The target is bacteriohemerythrin from an Omnitrophica bacterium.

Target sequence: MVLYKLDESTTTGIPTIDSQHKELFDRVNNLLMALTLAKGNEEVSNTVNFLESYIKVHLSTEEDFMIKNSYPGYPPHKAAHAVFTNNVLKLKKEFQERGATSNLAVAAKDLVGDWFMNHIRTVDMQYVPFLKDKIK

Starting binder sequence: MSKKELALRRIDRAFRKRNKKIRKLRKKAKKLDKGSEEFKEVKRKIEKLAFSFLEDMERIEEEAQ

Computed backbone of the complex, before any changes:
Amino acid sequence: MVLYKLDESTTTGIPTIDSQHKELFDRVNNLLMALTLAKGNEEVSNTVNFLESYIKVHLSTEEDFMIKNSYPGYPPHKAAHAVFTNNVLKLKKEFQERGATSNLAVAAKDLVGDWFMNHIRTVDMQYVPFLKDKIK
Amino acid sequence: MSKKELALRRIDRAFRKRNKKIRKLRKKAKKLDKGSEEFKEVKRKIEKLAFSFLEDMERIEEEAQ
């Protein structure tokens, strides 16, 4: 399966977070499809910008929940978010320098989609027992 | 040449080959009535080509690991 779909292994049970995870991967999938449908550079640029802006919103939301609830795992989680932010910057740089190429498709898959899917399964799930009952 | 560099070249060839086919089909679709069965068939072919590239990209990366 090459488009990202969430399942039980990526479900935190926190509705706001699960909804944002779905939106993030919808935007990754939109970028992959824009590239494979041979859309123009302007259309691809729009999907890259939407993805980047939403990633910032999502990471802020998670970090705010962790800070407000004094989650003890926040420092290593924030460090993982910094790695992800750098991956997104690499994706943008690849697009800015070379445009809508196969390398951009590889970057979107490897640096963003696959990376974040694994982040949910391994790092996000660690906060679930702590935050689930504290977040409305 | 490294396995990763070879994989990237294979992915690039698959990408460009499919993009050429999709552009041709898109030109054909512009000449068709959007409600027609011919238009729907061309749109389905375009989707299949797009998904086949994504599958090839994943497979090529897995083979290079």
């Amino acid at each position: 399966m090459v488009l990202y779909k969430l399942d039980e292994s990526t479900t935190t049970g926190i509705p706001t977070i699960d909804s944002q995870h779905k939106e993030l991967f919808d935007r990754v999938n939109n970028l992959l499809m824009a590239l494979t449908l041979a859309k123009g550079n302007e259309e691809v640029s729009n999907t890259v910008n939407f993805l980047e802006s939403y990633i910032k919103v999502h990471l802020s939301t998670e970090e705010d929940f962790m800070i407000k609830n004094s989650y003890p795992g926040y420092p290593p989680h924030k460090a993982a978010h910094a790695v992800f932010t750098n991956n997104v910057l690499k994706l943008k740089k690849e697009f800015q320098e070379r445009g809508a190429t196969s390398n951009l498709a590889v970057a979107a898959k490897d640096l963003v989609g696959d990376w974040f899917m694994n982040h949910i399964r391994t790092v996000d799930m660690q906060y679930v027992p702590f935050l689930k009952d504290k977040i409305k | 040449m490294s396995k990763k560099e070879l994989a990237l070249r294979r992915i690039d060839r698959a990408f460009r080959k499919r993009n050429k086919k999709i552009r041709k089909l898109r030109k054909k679709a512009k000449k068709l009535d959007k409600g027609s069965e011919e238009f729907k068939e061309v749109k389905r072919k375009i989707e299949k080509l797009a998904f086949s590239f994504l599958e090839d990209m994943e497979r090529i990366e897995e083979e290079a690991q």

All structures and binding effects here are model predictions, and experiments might show otherwise.

The F15E and E58D variant is predicted to bind far more weakly than the starting design. Binder Phe15 originally rests against target Leu35, Thr101 and Ser102, while binder Glu58 lies against target Val2 and Lys109. The variant cannot be placed reliably, so its contacts are unknown. Putting a charge where an aromatic ring sat is a plausible cost, but the shorter acid at 58 may also contribute.

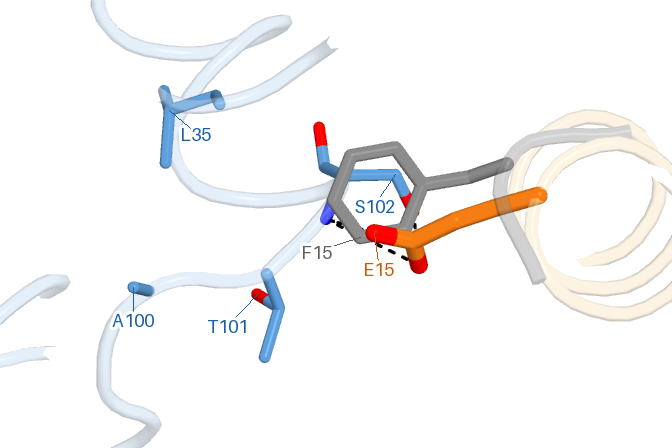
F15E beside target Leu35, Thr101 and Ser102, with the old side chain gray, the new one orange and target residues blue. Dashes in these pictures mark polar contacts in a single prediction; only those that persist from model to model count as bonds in the text.

Model output for F15H with R23M: greatly impaired binding relative to the starting design. His15 keeps target Ser102 and hydrogen-bonds to the Leu35 backbone, but loses the phenyl ring's packing against Leu35 and Thr101. Met23, like the arginine before it, only grazes target Ala38, and binder Asn19 loses its contact with that residue. The smaller, more polar ring at 15 is the likelier cause, though the pair does not isolate it.

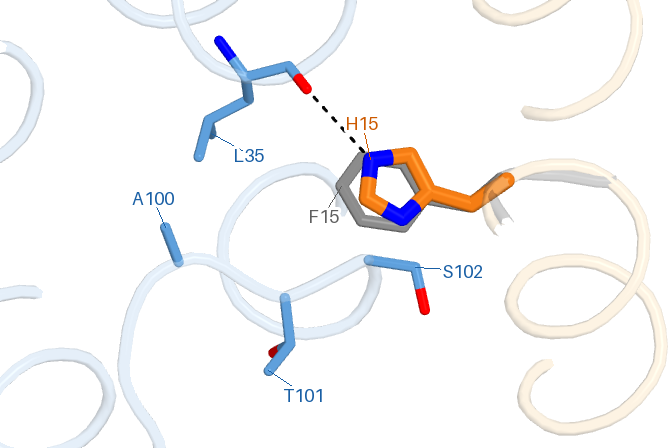
F15H near target Leu35, Thr101 and Ser102.

The binder with I22V and E47Y is predicted to be a stronger hit than the starting design. Glu47 has no lasting contact with the target, whereas Tyr47, on the binder's second helix, lies against target Met33 and Leu37. On the first helix, Val22 keeps the isoleucine's contact with target Leu37 and adds Ala38. Binder Asn19 gains a hydrogen bond to the target's Leu35 backbone, while binder Ala50 slips off Leu37. Covering hydrophobic side chains with a ring should be favorable, but the credit belongs to the pair, and both substitutions enter the running best.

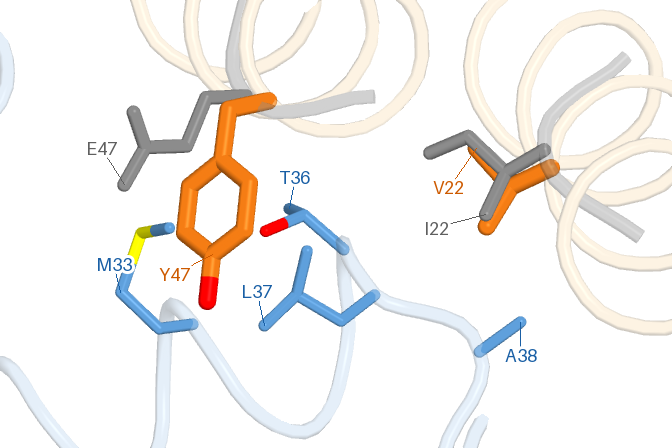
I22V and E47Y around target Met33, Thr36, Leu37 and Ala38.

What is modeled next is N19Y with M57V, and the pair appears to impair binding severely. Tyr19 still touches target Ala38 but lacks the asparagine's hydrogen bond to the Leu35 backbone. Met57 spans target Ala105, Val106 and Lys109, of which the short, branched Val57 reaches only Lys109. Binder Arg26 also loses its hydrogen bonds to the target backbone at Leu37 and Ala38. Both helices give up interactions, so either substitution could be responsible.

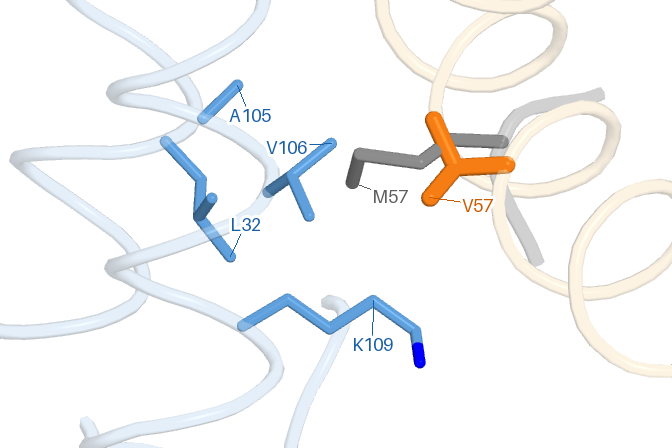
M57V beside target Leu32, Ala105, Val106 and Lys109.

The R9I variant is expected to bind on par with the running best. Neither arginine nor isoleucine at this first-helix position makes steady contact with the target, which probably explains why exchanging a charge for a hydrophobic group matters so little. Arg9 stays.

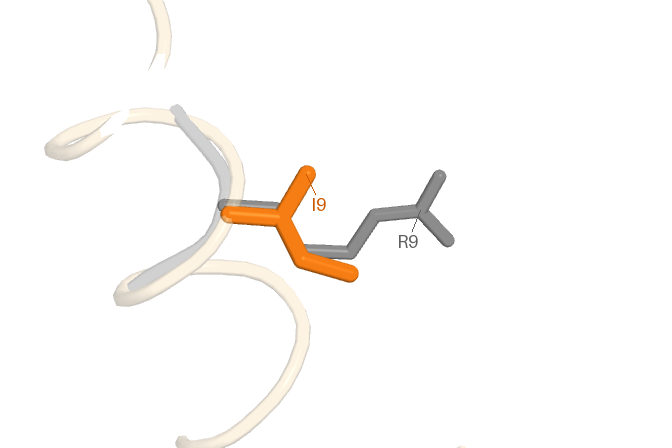
R9I, with no target residue close enough to be drawn.

Model output for F15L: greatly impaired binding to the target. Leu15 retains target Ser102 but loses Leu35 and Thr101, and binder Asn19 no longer hydrogen-bonds to the Leu35 backbone. This substitution stands alone, so it suggests that hydrophobicity is not enough here. The site seems to need the reach and flat face of phenylalanine, which also fits the glutamate and histidine variants.

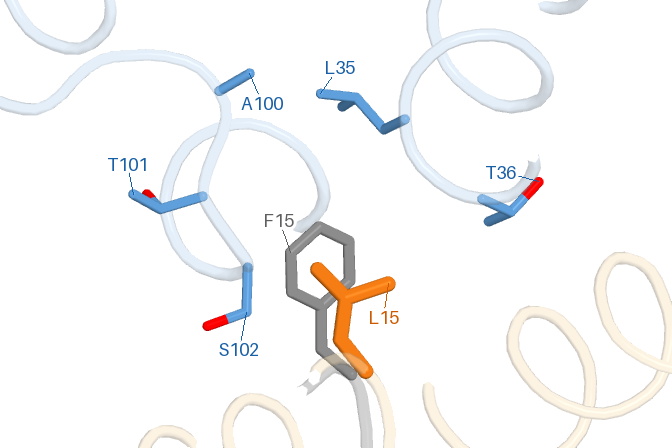
F15L near target Leu35, Thr101 and Ser102.

The binder with V22P and R26Q is modeled as a far weaker hit than the running best. Pro22 only brushes target Thr36 and Leu37, where valine sits firmly against Leu37 and Ala38. Gln26 removes a positive charge near target Lys39 and keeps the hydrogen bond to the Leu37 backbone, but loses the one to Ala38. Binder Asn19 loses its backbone bond too. Proline lacks the amide hydrogen a helix needs and may distort this stretch, although its effect cannot be separated from the glutamine's.

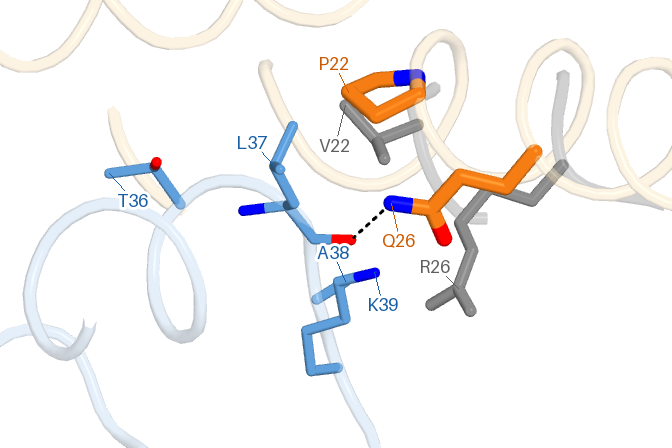
V22P and R26Q alongside target Thr36, Leu37, Ala38 and Lys39.

What is modeled in this case is L8Y with A50K, and binding appears to suffer greatly. Tyr8 lies against target Val106 just as leucine does. Lys50 extends the alanine's contact with target Thr36 to Met33 and Leu37, but binder Tyr47 loses Leu37 and binder Asn19 loses its bond to the target backbone. A long, charged side chain may be crowding a largely hydrophobic patch, though Tyr8 could share the blame.

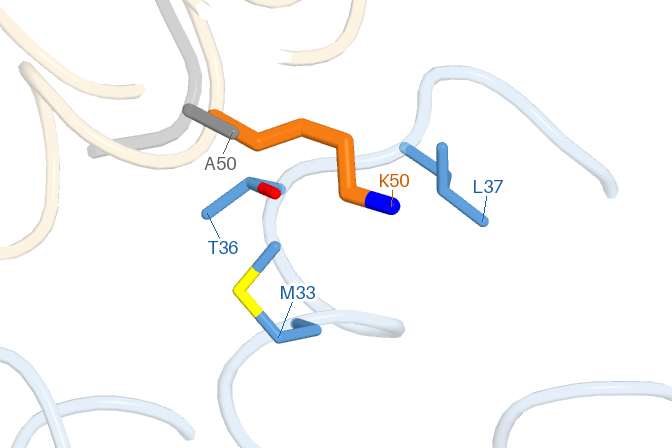
A50K beside target Met33, Thr36 and Leu37.

The S52G variant is predicted to show stronger binding than the running best. Neither serine nor glycine at this second-helix position has a lasting target contact. Elsewhere, binder Arg26 comes to rest against target Lys39, while binder Leu54 and Glu55 leave target Val2. These shifts do not explain the gain, and glycine usually makes a helix less stable. S52G is carried forward into the running best.

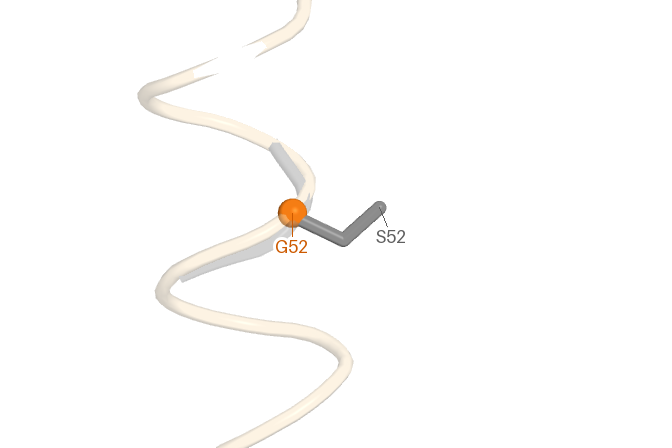
S52G, with no target residue near enough to be shown.

Model output for A50E: greatly impaired binding to the target. In the running best, the methyl group of binder Ala50 sits against target Thr36 and Leu37. With glutamate there, no dependable placement of the binder emerges. A larger, charged group presumably fits poorly in this tight, mostly nonpolar space, in line with the variant containing Lys50.

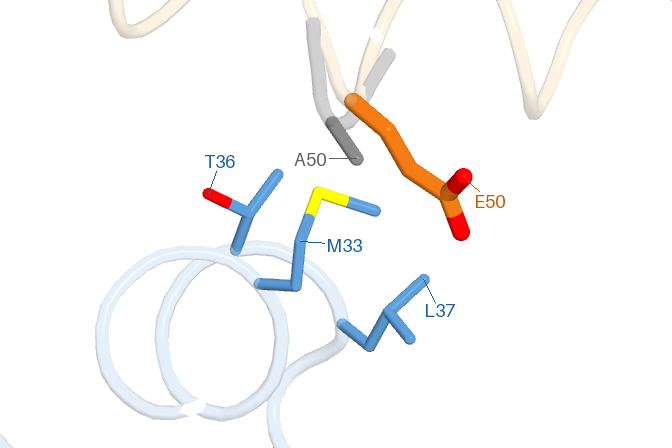
A50E near target Met33, Thr36 and Leu37.

The binder with N19Q is predicted to be a comparable hit to the running best. Gln19 preserves both the hydrogen bond to the target's Leu35 backbone and the contact with Ala38. The amide seems able to do the same job on a slightly longer side chain, a job that tyrosine did not take over. Asn19 is retained.

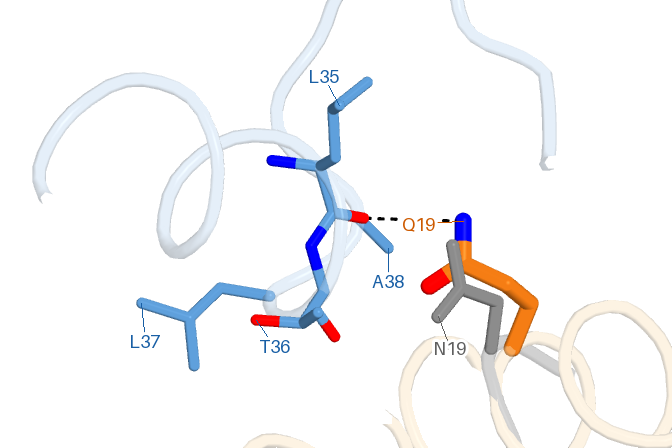
N19Q alongside target Leu35, Thr36, Leu37 and Ala38.

M57Q is modeled next, and it appears to impair binding to the target. Gln57 keeps target Val106 and Lys109 but loses the methionine's contact with Ala105. Glutamine is similar in length, yet its polar tip is probably a poorer match for this nonpolar surface. Since valine also misses Ala105, the position seems to need both reach and hydrophobic character.

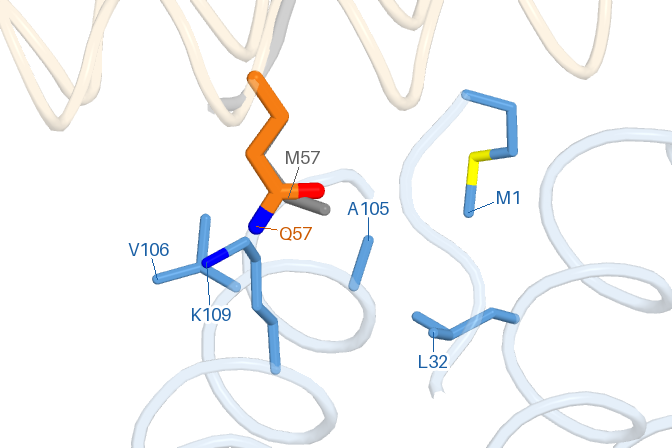
M57Q beside target Ala105, Val106 and Lys109.

The A50R variant is expected to bind far more weakly than the running best. Arginine replaces the methyl group that fits against target Thr36 and Leu37, and the modeled complex becomes too uncertain to assign contacts. Both charges now fare badly at binder position 50, which points to bulk or the burial of charge, whatever its sign.

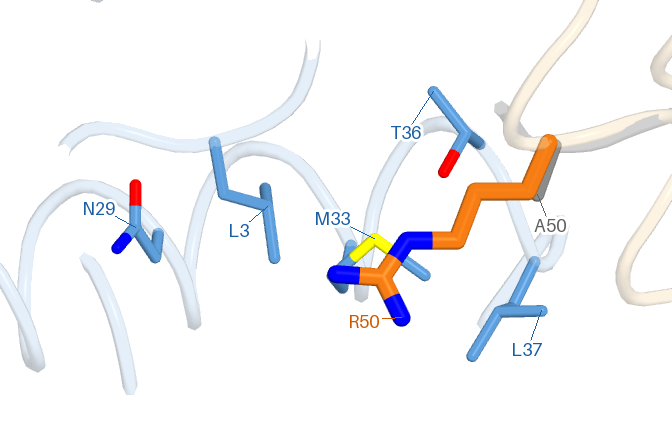
A50R laid onto the earlier design's pose, near target Met33, Thr36 and Leu37.

Model output for Y47H with E58R: impaired binding to the target. His47 keeps target Leu37 but loses the tyrosine's contact with Met33. In the running best, binder Glu58 touches target Met1 and hydrogen-bonds to its backbone. Arg58 gives this up and lies against target Lys109, bringing positive charges together. Reduced hydrophobic coverage and charge repulsion are both plausible costs, and this variant cannot distinguish them.

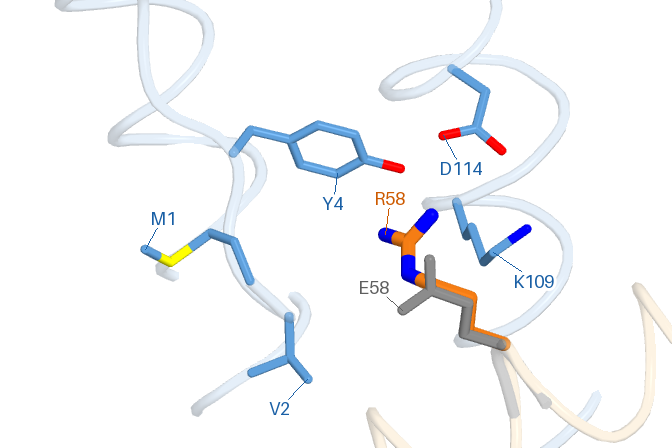
E58R near target Met1, Val2 and Lys109.

The binder with D12S is modeled as a hit comparable to the running best. Asp12 touches and hydrogen-bonds to target Ser102, whereas Ser12 hardly reaches it. The bond apparently contributes little, perhaps because water can satisfy these polar groups about as well. Asp12 stays.

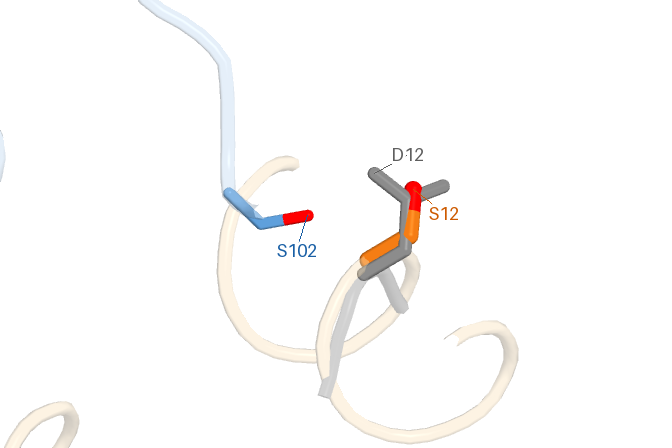
D12S next to target Ser102.

What is modeled here is E61A, and it appears to impair binding to the target. Binder Glu61 forms a salt bridge with target Lys109 while sitting near the like-charged Asp110. Ala61 has no steady target contact, so both attraction and repulsion disappear. The result suggests that the salt bridge outweighs the unfavorable neighbor, and Glu61 is kept.

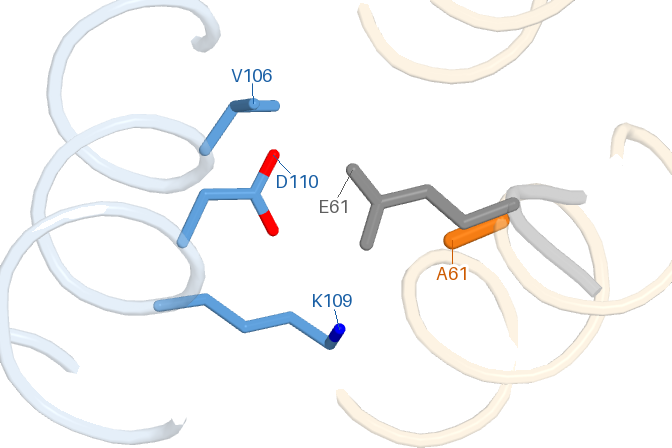
E61A near target Val106, Lys109 and Asp110.

The best design overall carries I22V, E47Y and S52G. It is predicted to bind far better than the starting design, and its interface is modeled with confidence.

Final binder sequence: MSKKELALRRIDRAFRKRNKKVRKLRKKAKKLDKGSEEFKEVKRKIYKLAFGFLEDMERIEEEAQ

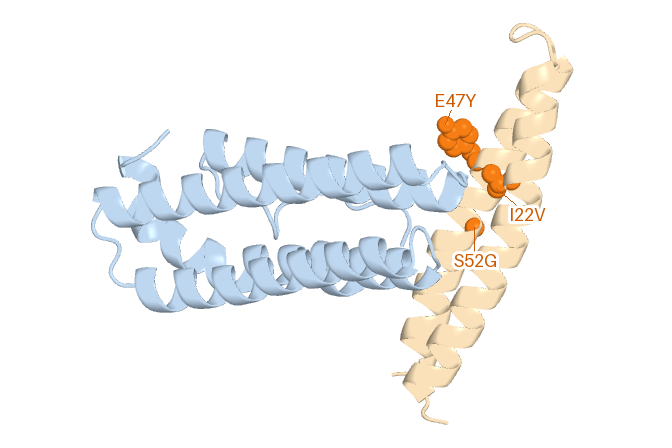
The whole final complex, with the target pale blue, the binder pale orange and the side chains that differ from the start as orange spheres.

The predictions favor a binder that covers two helical patches on the target, around Leu32 to Leu37 and Ser102 to Lys109, with closely fitted, mostly nonpolar side chains. The clearest preferences are phenylalanine at binder position 15 against target Leu35, Thr101 and Ser102, a small alanine at 50 against Thr36 and Leu37, and a long, hydrophobic methionine at 57 across Ala105, Val106 and Lys109. Binder Val22 and Tyr47 are favored as a pair around target Leu37. Binder Leu8, Ile11, Phe51, Phe53 and Leu54 complete the hydrophobic face, though none is tested alone.

Among polar contacts, the models favor an acid at binder position 61 for target Lys109 and accept either amide at 19 for the Leu35 backbone. Binder Arg26 and Glu58 also bond to the target backbone, but their value is seen only in paired substitutions. Binder positions 9 and 12 tolerate the changes tried, and Gly52 is favored for reasons the contacts leave open. The predictions argue against smaller or more polar side chains at 15 and 57, bulky charged ones at 50, and removing the acid at 61. Less certainly, they also disfavor tyrosine at 19, proline at 22 and a positive charge at 58 beside target Lys109.